# Reading a nanobody interface on a response regulatory domain

The target is a response regulatory domain-containing protein from Rhizobiaceae: MTATVHILLVDDDPAENVILSALMRKVTSYAITLHYVETVEAALDFIRAAGVRLDMILMDNRLQPQADFRETVPELRRNGYIGPVGVISSSISDAYFQKIDDYGVDFRIDKAELDPTAIEFILREYVKHDISAGE

The starting binder is a nanobody (VHH): QVQLVESGGGLVQAGGSLRLSCAASGFIISLYAMAWYRQAPGKQRELVAAILRNDYKNYADFVKGRFTISRGNAKNTVYLQMNSLSVEDTAVYYCATADGRYGGNKLDYWGQGTQVTVSS

Predicted structure:
Amino acid sequence: MTATVHILLVDDDPAENVILSALMRKVTSYAITLHYVETVEAALDFIRAAGVRLDMILMDNRLQPQADFRETVPELRRNGYIGPVGVISSSISDAYFQKIDDYGVDFRIDKAELDPTAIEFILREYVKHDISAGE
Amino acid sequence: QVQLVESGGGLVQAGGSLRLSCAASGFIISLYAMAWYRQAPGKQRELVAAILRNDYKNYADFVKGRFTISRGNAKNTVYLQMNSLSVEDTAVYYCATADGRYGGNKLDYWGQGTQVTVSS
Repeated sequence: MTATVHILLVDDDPAENVILSALMRKVTSYAITLHYVETVEAALDFIRAAGVRLDMILMDNRLQPQADFRETVPELRRNGYIGPVGVISSSISDAYFQKIDDYGVDFRIDKAELDPTAIEFILREYVKHDISAGE
Repeated sequence: QVQLVESGGGLVQAGGSLRLSCAASGFIISLYAMAWYRQAPGKQRELVAAILRNDYKNYADFVKGRFTISRGNAKNTVYLQMNSLSVEDTAVYYCATADGRYGGNKLDYWGQGTQVTVSS
């Protein structure tokens, strides 16, 4: 019927958690559990906790105090997270989004384009359930 | 069935080099993150290096500059080139795979490991 997936949102604005939660409730192809933290340190604590499977991290482009994904994503990677990471931004600029692979990022998405259809596409592309299922 | 088989370990003098190989069967390595871990006696297993699907390479702080992870997609094999080895590098080295569906450092498939022993 539907696959269960666990996603962690890292964003220092709680309103973004509310918005993304509402969008994810409209996704019917997956049973999504959205987890939310405001800092990279809290994200690392979440990742280290036993008993919770995590399929994907969505990282806000910028977190206080003045860190952007070029610092925050490599920190996740250095601390052992090797799953998918997407960067969410409200900014249309810049040359540094052309080099996201250099920082361990799998994809970037504009907040304005994040809707249930985009979420379903991202999950289909980046979340796999079982390596032994004949891949 | 998924299998990971490490090879290339052995005894080497300090300052020397070794190249570890991890041959994978039952899946296509270019579609998954691959990692090397090590475990010394009495110590916890620790990340050494990882290579992600987009070829981003990540190394533990103790490794920086001495080891290189790479992938031979035609041979479905992941490599760890280890240079400037010291006694502290003595451990069993494991190859493992993660496809991004695990919280923490949980990985589904592990090889049996290959022993690296560095003598002074």

Residues are numbered sequentially along each chain, not by an antibody scheme. All structures and binding outcomes here are computational estimates, and none has been measured.

The site combines nonpolar and charged surfaces. Target I82, in a loop, lies against binder L52 and L107, while target I131, in a helix, is surrounded by binder V2, F27, Y32 and Y109. The binder's CDR2 loop meets target R77 through L52, Y56 and N58. Each variant is made from the current lead and compared with it, beginning with the starting nanobody.

## Around target I82

Is predicted binding lower or higher after A to F at position 35, L to F at position 52 and G to M at position 100? Lower. In the current lead, binder A35 grazes target I82, binder L52 rests on target R77 and I82, and binder G100 has no steady partner. The variant cannot be placed reliably. Three larger side chains may crowd the interface, but none can be blamed individually.

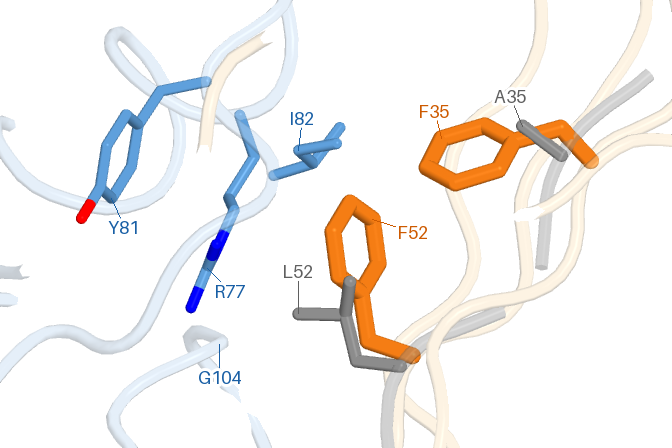
L to F at position 52 and A to F at position 35 appear near target R77 and I82, with old side chains gray, new ones orange and target residues blue. In every panel, a dashed line is a polar contact in that particular model; some don't hold up in repeat predictions, and the text doesn't count them.

If A to F at position 33 is introduced, does predicted binding go down? Yes, it drops. Binder A33, in CDR1, only brushes target I82, and with phenylalanine there is no dependable bound structure. A light contact need not mean spare room, and the ring may simply be too large.

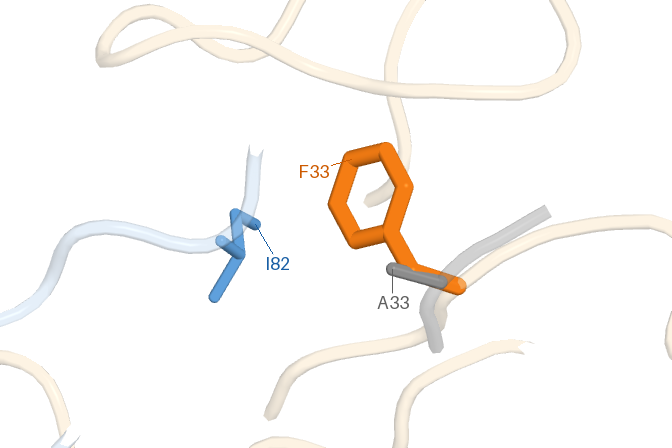
A to F at position 33 is shown beside target I82.

## CDR3 and the neighboring aromatic contacts

Is the variant with G to V at position 100, R to M at position 101 and N to S at position 105 predicted to be better, worse or tied? Worse. Of these CDR3 residues, R101 lies against target H129, N105 skims target Y81, and G100 has no consistent contact. The new binding arrangement is uncertain, so lost charge and reduced loop flexibility are only possible explanations.

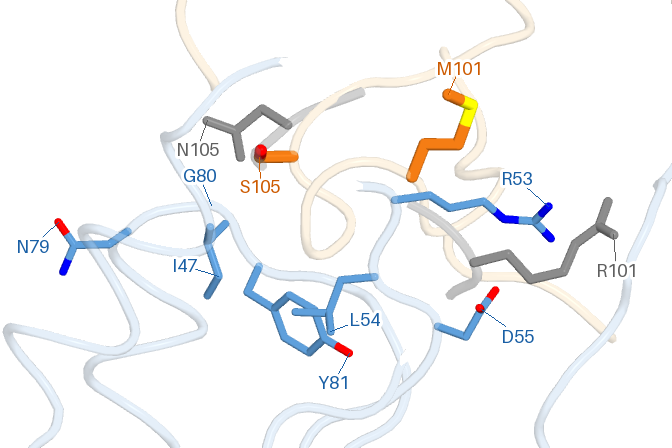
R to M at position 101 and N to S at position 105 are overlaid on the earlier pose, near target R53, D55 and Y81.

Is the variant with G to N at position 103 a weaker or stronger partner for the target? Apparently neither, by prediction. Where binder G103 has no steady contact, asparagine hydrogen-bonds to the backbone of target V52 and leans on target R53. Other contacts appear too, including a salt bridge from binder R101 to target D55. These additions bring no clear benefit, perhaps because burying polar groups has a cost, and the mutation is not kept.

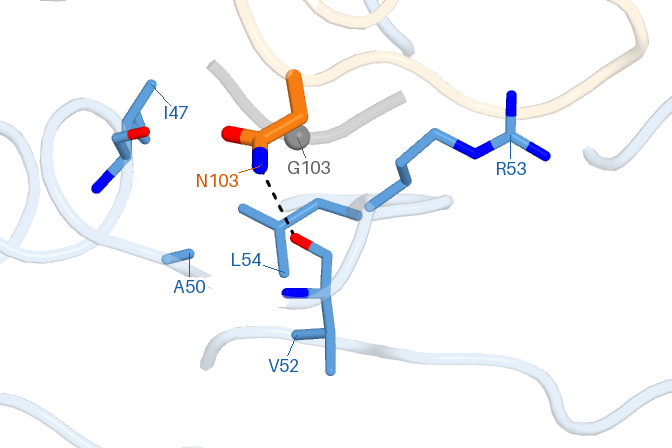
G to N at position 103 is shown with target V52, R53 and L54.

Is modelled binding lower or higher after Y to K at position 32, R to L at position 53 and G to R at position 103? Lower. Binder Y32 covers target I131 in the current lead, whereas binder R53 and G103 have no regular partners. No reliable pose emerges for the variant. Losing the aromatic cover could hurt, as could placing an arginine near target R53.

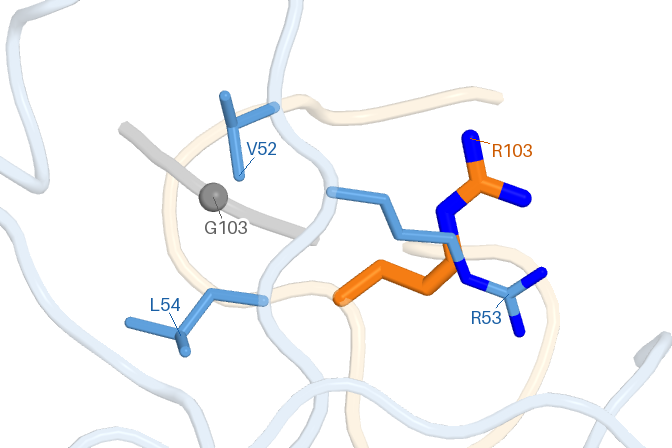
G to R at position 103 is overlaid on the earlier pose beside target V52, R53 and L54.

Does predicted binding go down with Y to F at position 56? Yes, it falls. Binder Y56 sits against target R77, D102, Y103 and G104, while the phenylalanine variant finds no convincing placement. Only a hydroxyl is removed, which suggests that it suits this partly polar patch, although no specific hydrogen bond accounts for the result.

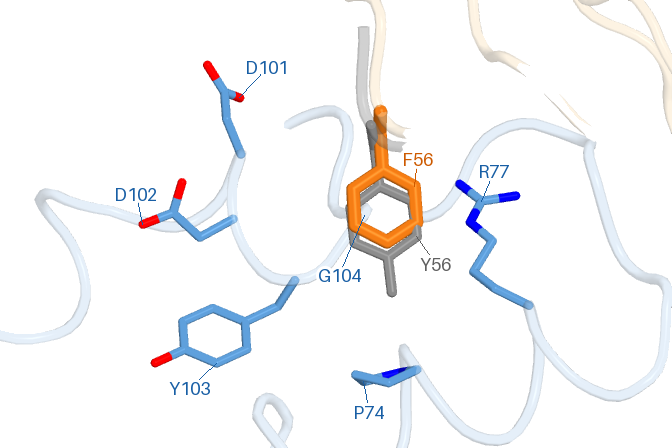
Y to F at position 56 is shown among target R77, D102, Y103 and G104.

## The middle of CDR3

Does G to V at position 104 rate as better, worse or a tie in predicted binding? Better. The binder's glycine has no steady contact, but valine nestles against target I47, R48 and G80 and forms a backbone-to-backbone hydrogen bond with I47. Binder Y102 also gains target Y81, and binder L52 and N54 reach target G104 and D101, respectively, while binder R101 leaves target H129. A small branched side chain plausibly helps seat the loop here. This variant becomes the current lead.

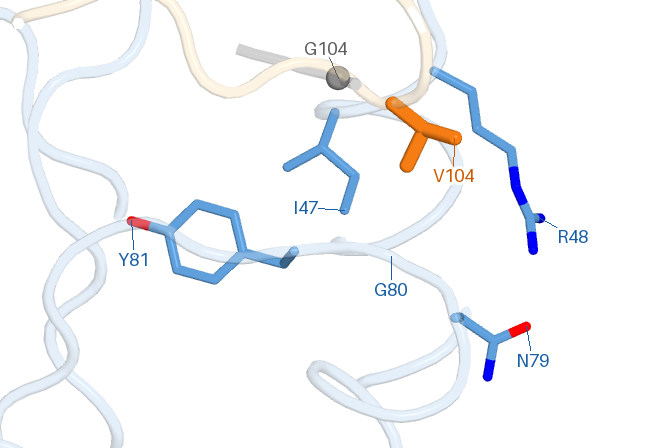
G to V at position 104 is shown with target I47, R48 and G80.

Does G to N at position 100 make a weaker or stronger partner? Much weaker, the prediction suggests. Binder G100 now lies at the fringe of target R53, L54 and D55, and the asparagine variant has no trustworthy pose. This arrangement of CDR3 may depend on glycine's small size or backbone freedom.

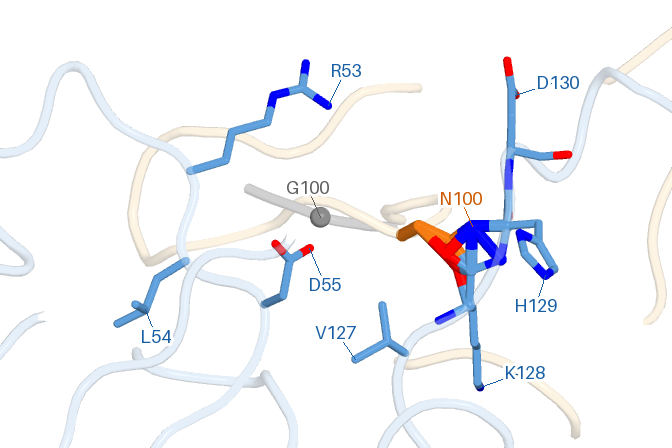
G to N at position 100 is shown near target L54, D55 and K128.

Is computed binding lower or higher after T to I at position 97, G to L at position 103 and L to M at position 107? Lower. Binder I97 firms up a marginal contact with target I131. Binder L103 meets target V52 and R53, where glycine only grazed target I47, and binder M107 stays on target I82. However, binder F27 loses target I131, and binder R101 approaches the like-charged target R53. Those costs may outweigh the added packing.

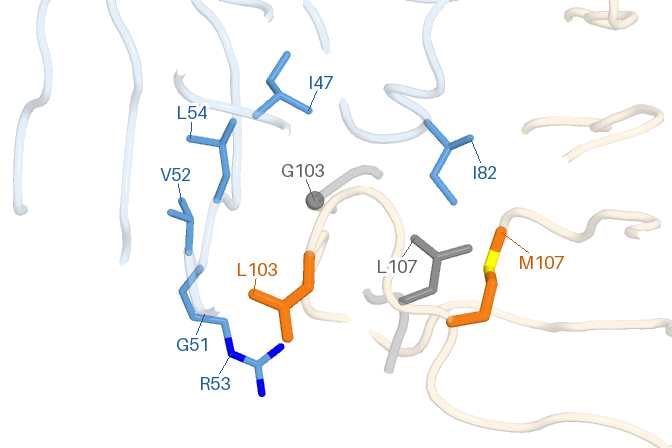
G to L at position 103 and L to M at position 107 are shown with target V52, R53 and I82.

## CDR2 at target R77

If N to S at position 58 is introduced, does predicted binding go down? No, it goes up. Like asparagine, serine touches target R77 and hydrogen-bonds to its backbone. The differences lie elsewhere: binder R101 gains a salt bridge with target D55 and a hydrogen bond to the backbone of target T4, while binder N54 loses target D101. The shorter side chain may let the nanobody settle differently. The current lead now carries S58 and V104.

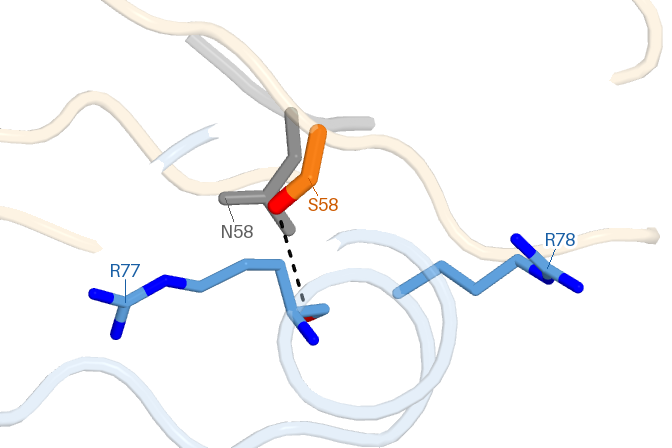
N to S at position 58 is shown beside target R77 and R78.

## CDR3 along target P84 and K128

Is the predicted result better, worse or a tie for A to K at position 35, R to L at position 101 and Y to F at position 102? Far worse. In the current lead, binder A35 is just within reach of target I82, binder R101 pairs with target D55, and binder Y102 spans target Y81 through P84. The variant cannot be positioned with confidence. Leucine cannot make the salt bridge, and lysine brings bulk and charge toward a nonpolar residue, so either could contribute.

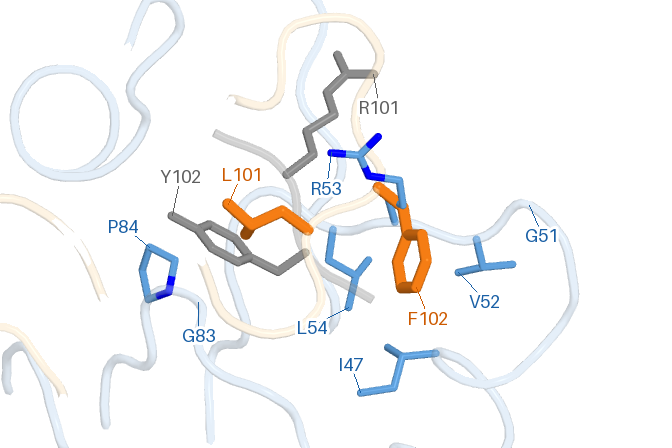
R to L at position 101 and Y to F at position 102 are overlaid on the earlier pose, near target R53, L54 and P84.

Is the variant with Y to M at position 32, Y to I at position 102 and K to D at position 106 a weaker or stronger partner? It is predicted to be much weaker. Binder M32 keeps target I131, and position 106 remains peripheral. Binder I102 retains target I82 and G83 but loses Y81, P84 and the backbone hydrogen bond with target L54. The missing ring is a reasonable suspect, though its effect is not isolated.

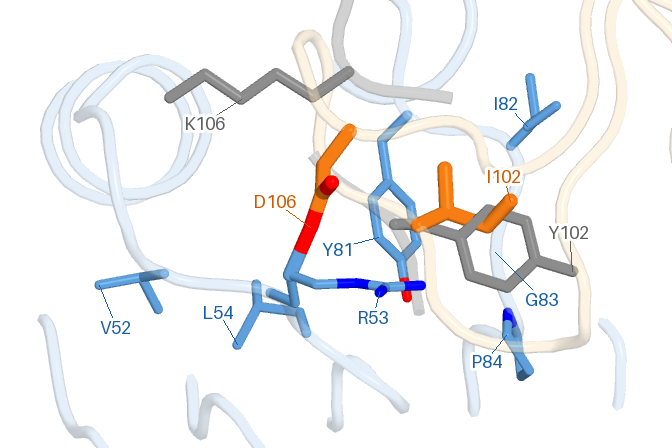
Y to I at position 102 and K to D at position 106 are shown with target R53, Y81, I82 and P84.

With S58 now present, is predicted binding lower or higher after G to N at position 100? Far lower. Binder G100 only skirts target L54, D55 and K128, whereas asparagine contacts K128 and hydrogen-bonds to its backbone. Next door, however, binder R101 loses its hold on target T4 and R53. The new contact seems to come at its neighbor's expense.

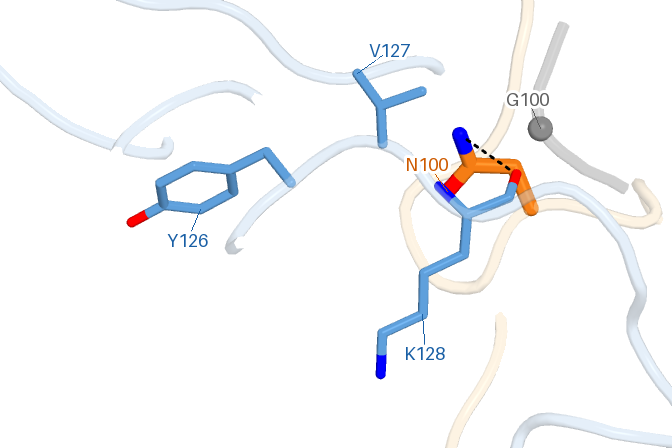
G to N at position 100 is shown with target Y126, V127 and K128.

Does modelled binding go down when G to N at position 100, V to G at position 104 and L to M at position 107 come together? No, it rises, and this variant becomes the current lead. The pose shifts. Binder N100 hydrogen-bonds to the backbone of target Y126 and rests on target K128. Binder G104 trades valine's contacts around target I47 for a backbone hydrogen bond with target I82, which binder M107 touches just as leucine did. Binder D99 gains a hydrogen bond to target H129, while binder L52 leaves target I82.

Asparagine alone is strongly disfavored with V104 in place, so glycine may give the loop the freedom to accommodate it. Methionine's share cannot be separated, and the credit belongs to the combination.

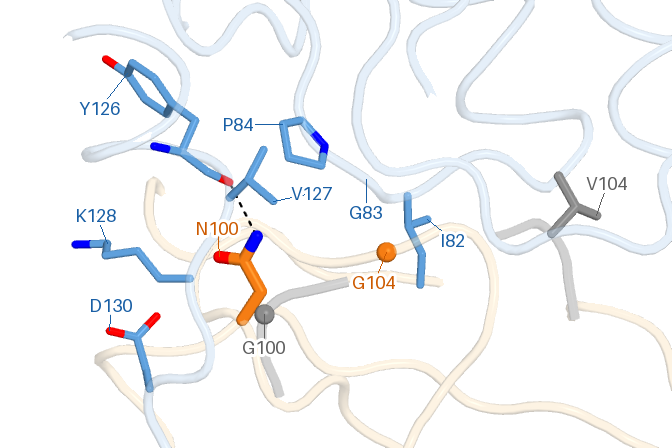
V to G at position 104 and G to N at position 100 appear near target I82, Y126 and K128, with the old binder laid onto the new pose.

## Target E125 through S132

Is D to I at position 99 predicted to be better, worse or a tie? Far worse. Binder D99 hydrogen-bonds to target H129 and S132 and to the target backbone from D130 through S132. Isoleucine makes only glancing contact with target K128 and I131, and the pose moves, separating binder F27 from target I131. A nonpolar side chain cannot replace aspartate's hydrogen bonds, which probably anchor this end of the loop.

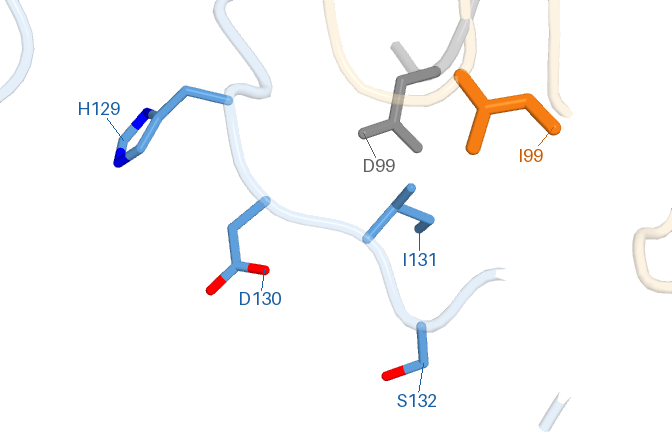
D to I at position 99 is shown with target H129, D130, I131 and S132.

Does Y to H at position 102 make a weaker or stronger partner? Apparently neither, as predicted binding is about the same. Binder Y102 lies on target P84, E125 and Y126 and hydrogen-bonds to E125. Histidine keeps Y126 and bonds to the backbone of E125, suggesting that another polar ring can do similar work. The current lead retains tyrosine.

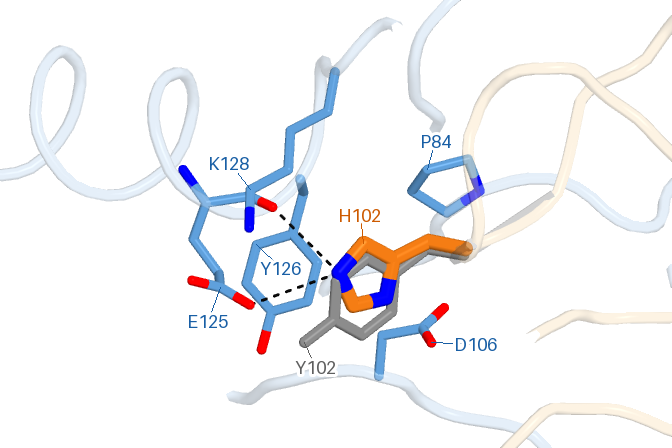
Y to H at position 102 is shown with target P84, E125 and Y126.

## The whole interface

The best design overall carries N to S at position 58, G to N at position 100 and L to M at position 107, with position 104 back at glycine. It is predicted to bind far better than the start.

Its sequence is: QVQLVESGGGLVQAGGSLRLSCAASGFIISLYAMAWYRQAPGKQRELVAAILRNDYKSYADFVKGRFTISRGNAKNTVYLQMNSLSVEDTAVYYCATADNRYGGNKMDYWGQGTQVTVSS

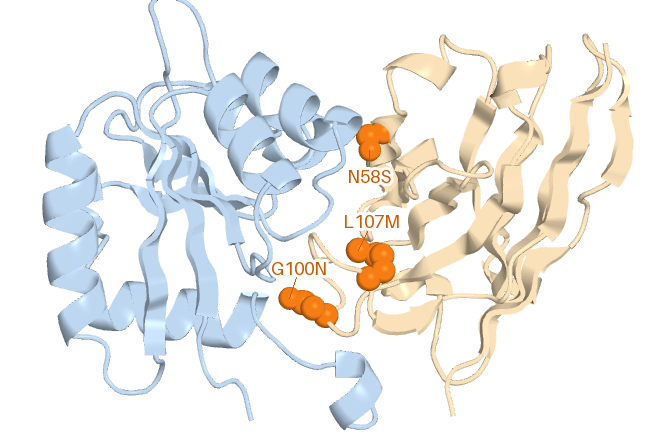
The final complex shows the target in pale blue and the binder in pale orange, with side chains that differ from the start as orange spheres.

The predictions favor nonpolar cover for the two target isoleucines: binder F27, Y32 and Y109 on I131, and binder A50 and M107 on I82. Around target R77, they favor tyrosine at binder position 56 and a small hydrogen-bonding serine at 58, with leucine retained at 52.

In CDR3, they favor aspartate at 99 for its hydrogen bonds, a polar ring at 102, and asparagine at 100 when accompanied by G104 and M107. Complementary charges complete the modelled interface, pairing binder R101 with target D130 and E135, binder D108 with target R53, and binder D61 with target R78.

They argue against a bulky ring at binder position 33, removing the hydroxyl at 56 and a nonpolar replacement at 99. Enlarging position 35 and removing the charge at 101 also look risky, though both occur only alongside other mutations. Above all, they favor CDR3 residues that fit together, since a new contact may be worth little if it displaces those around it.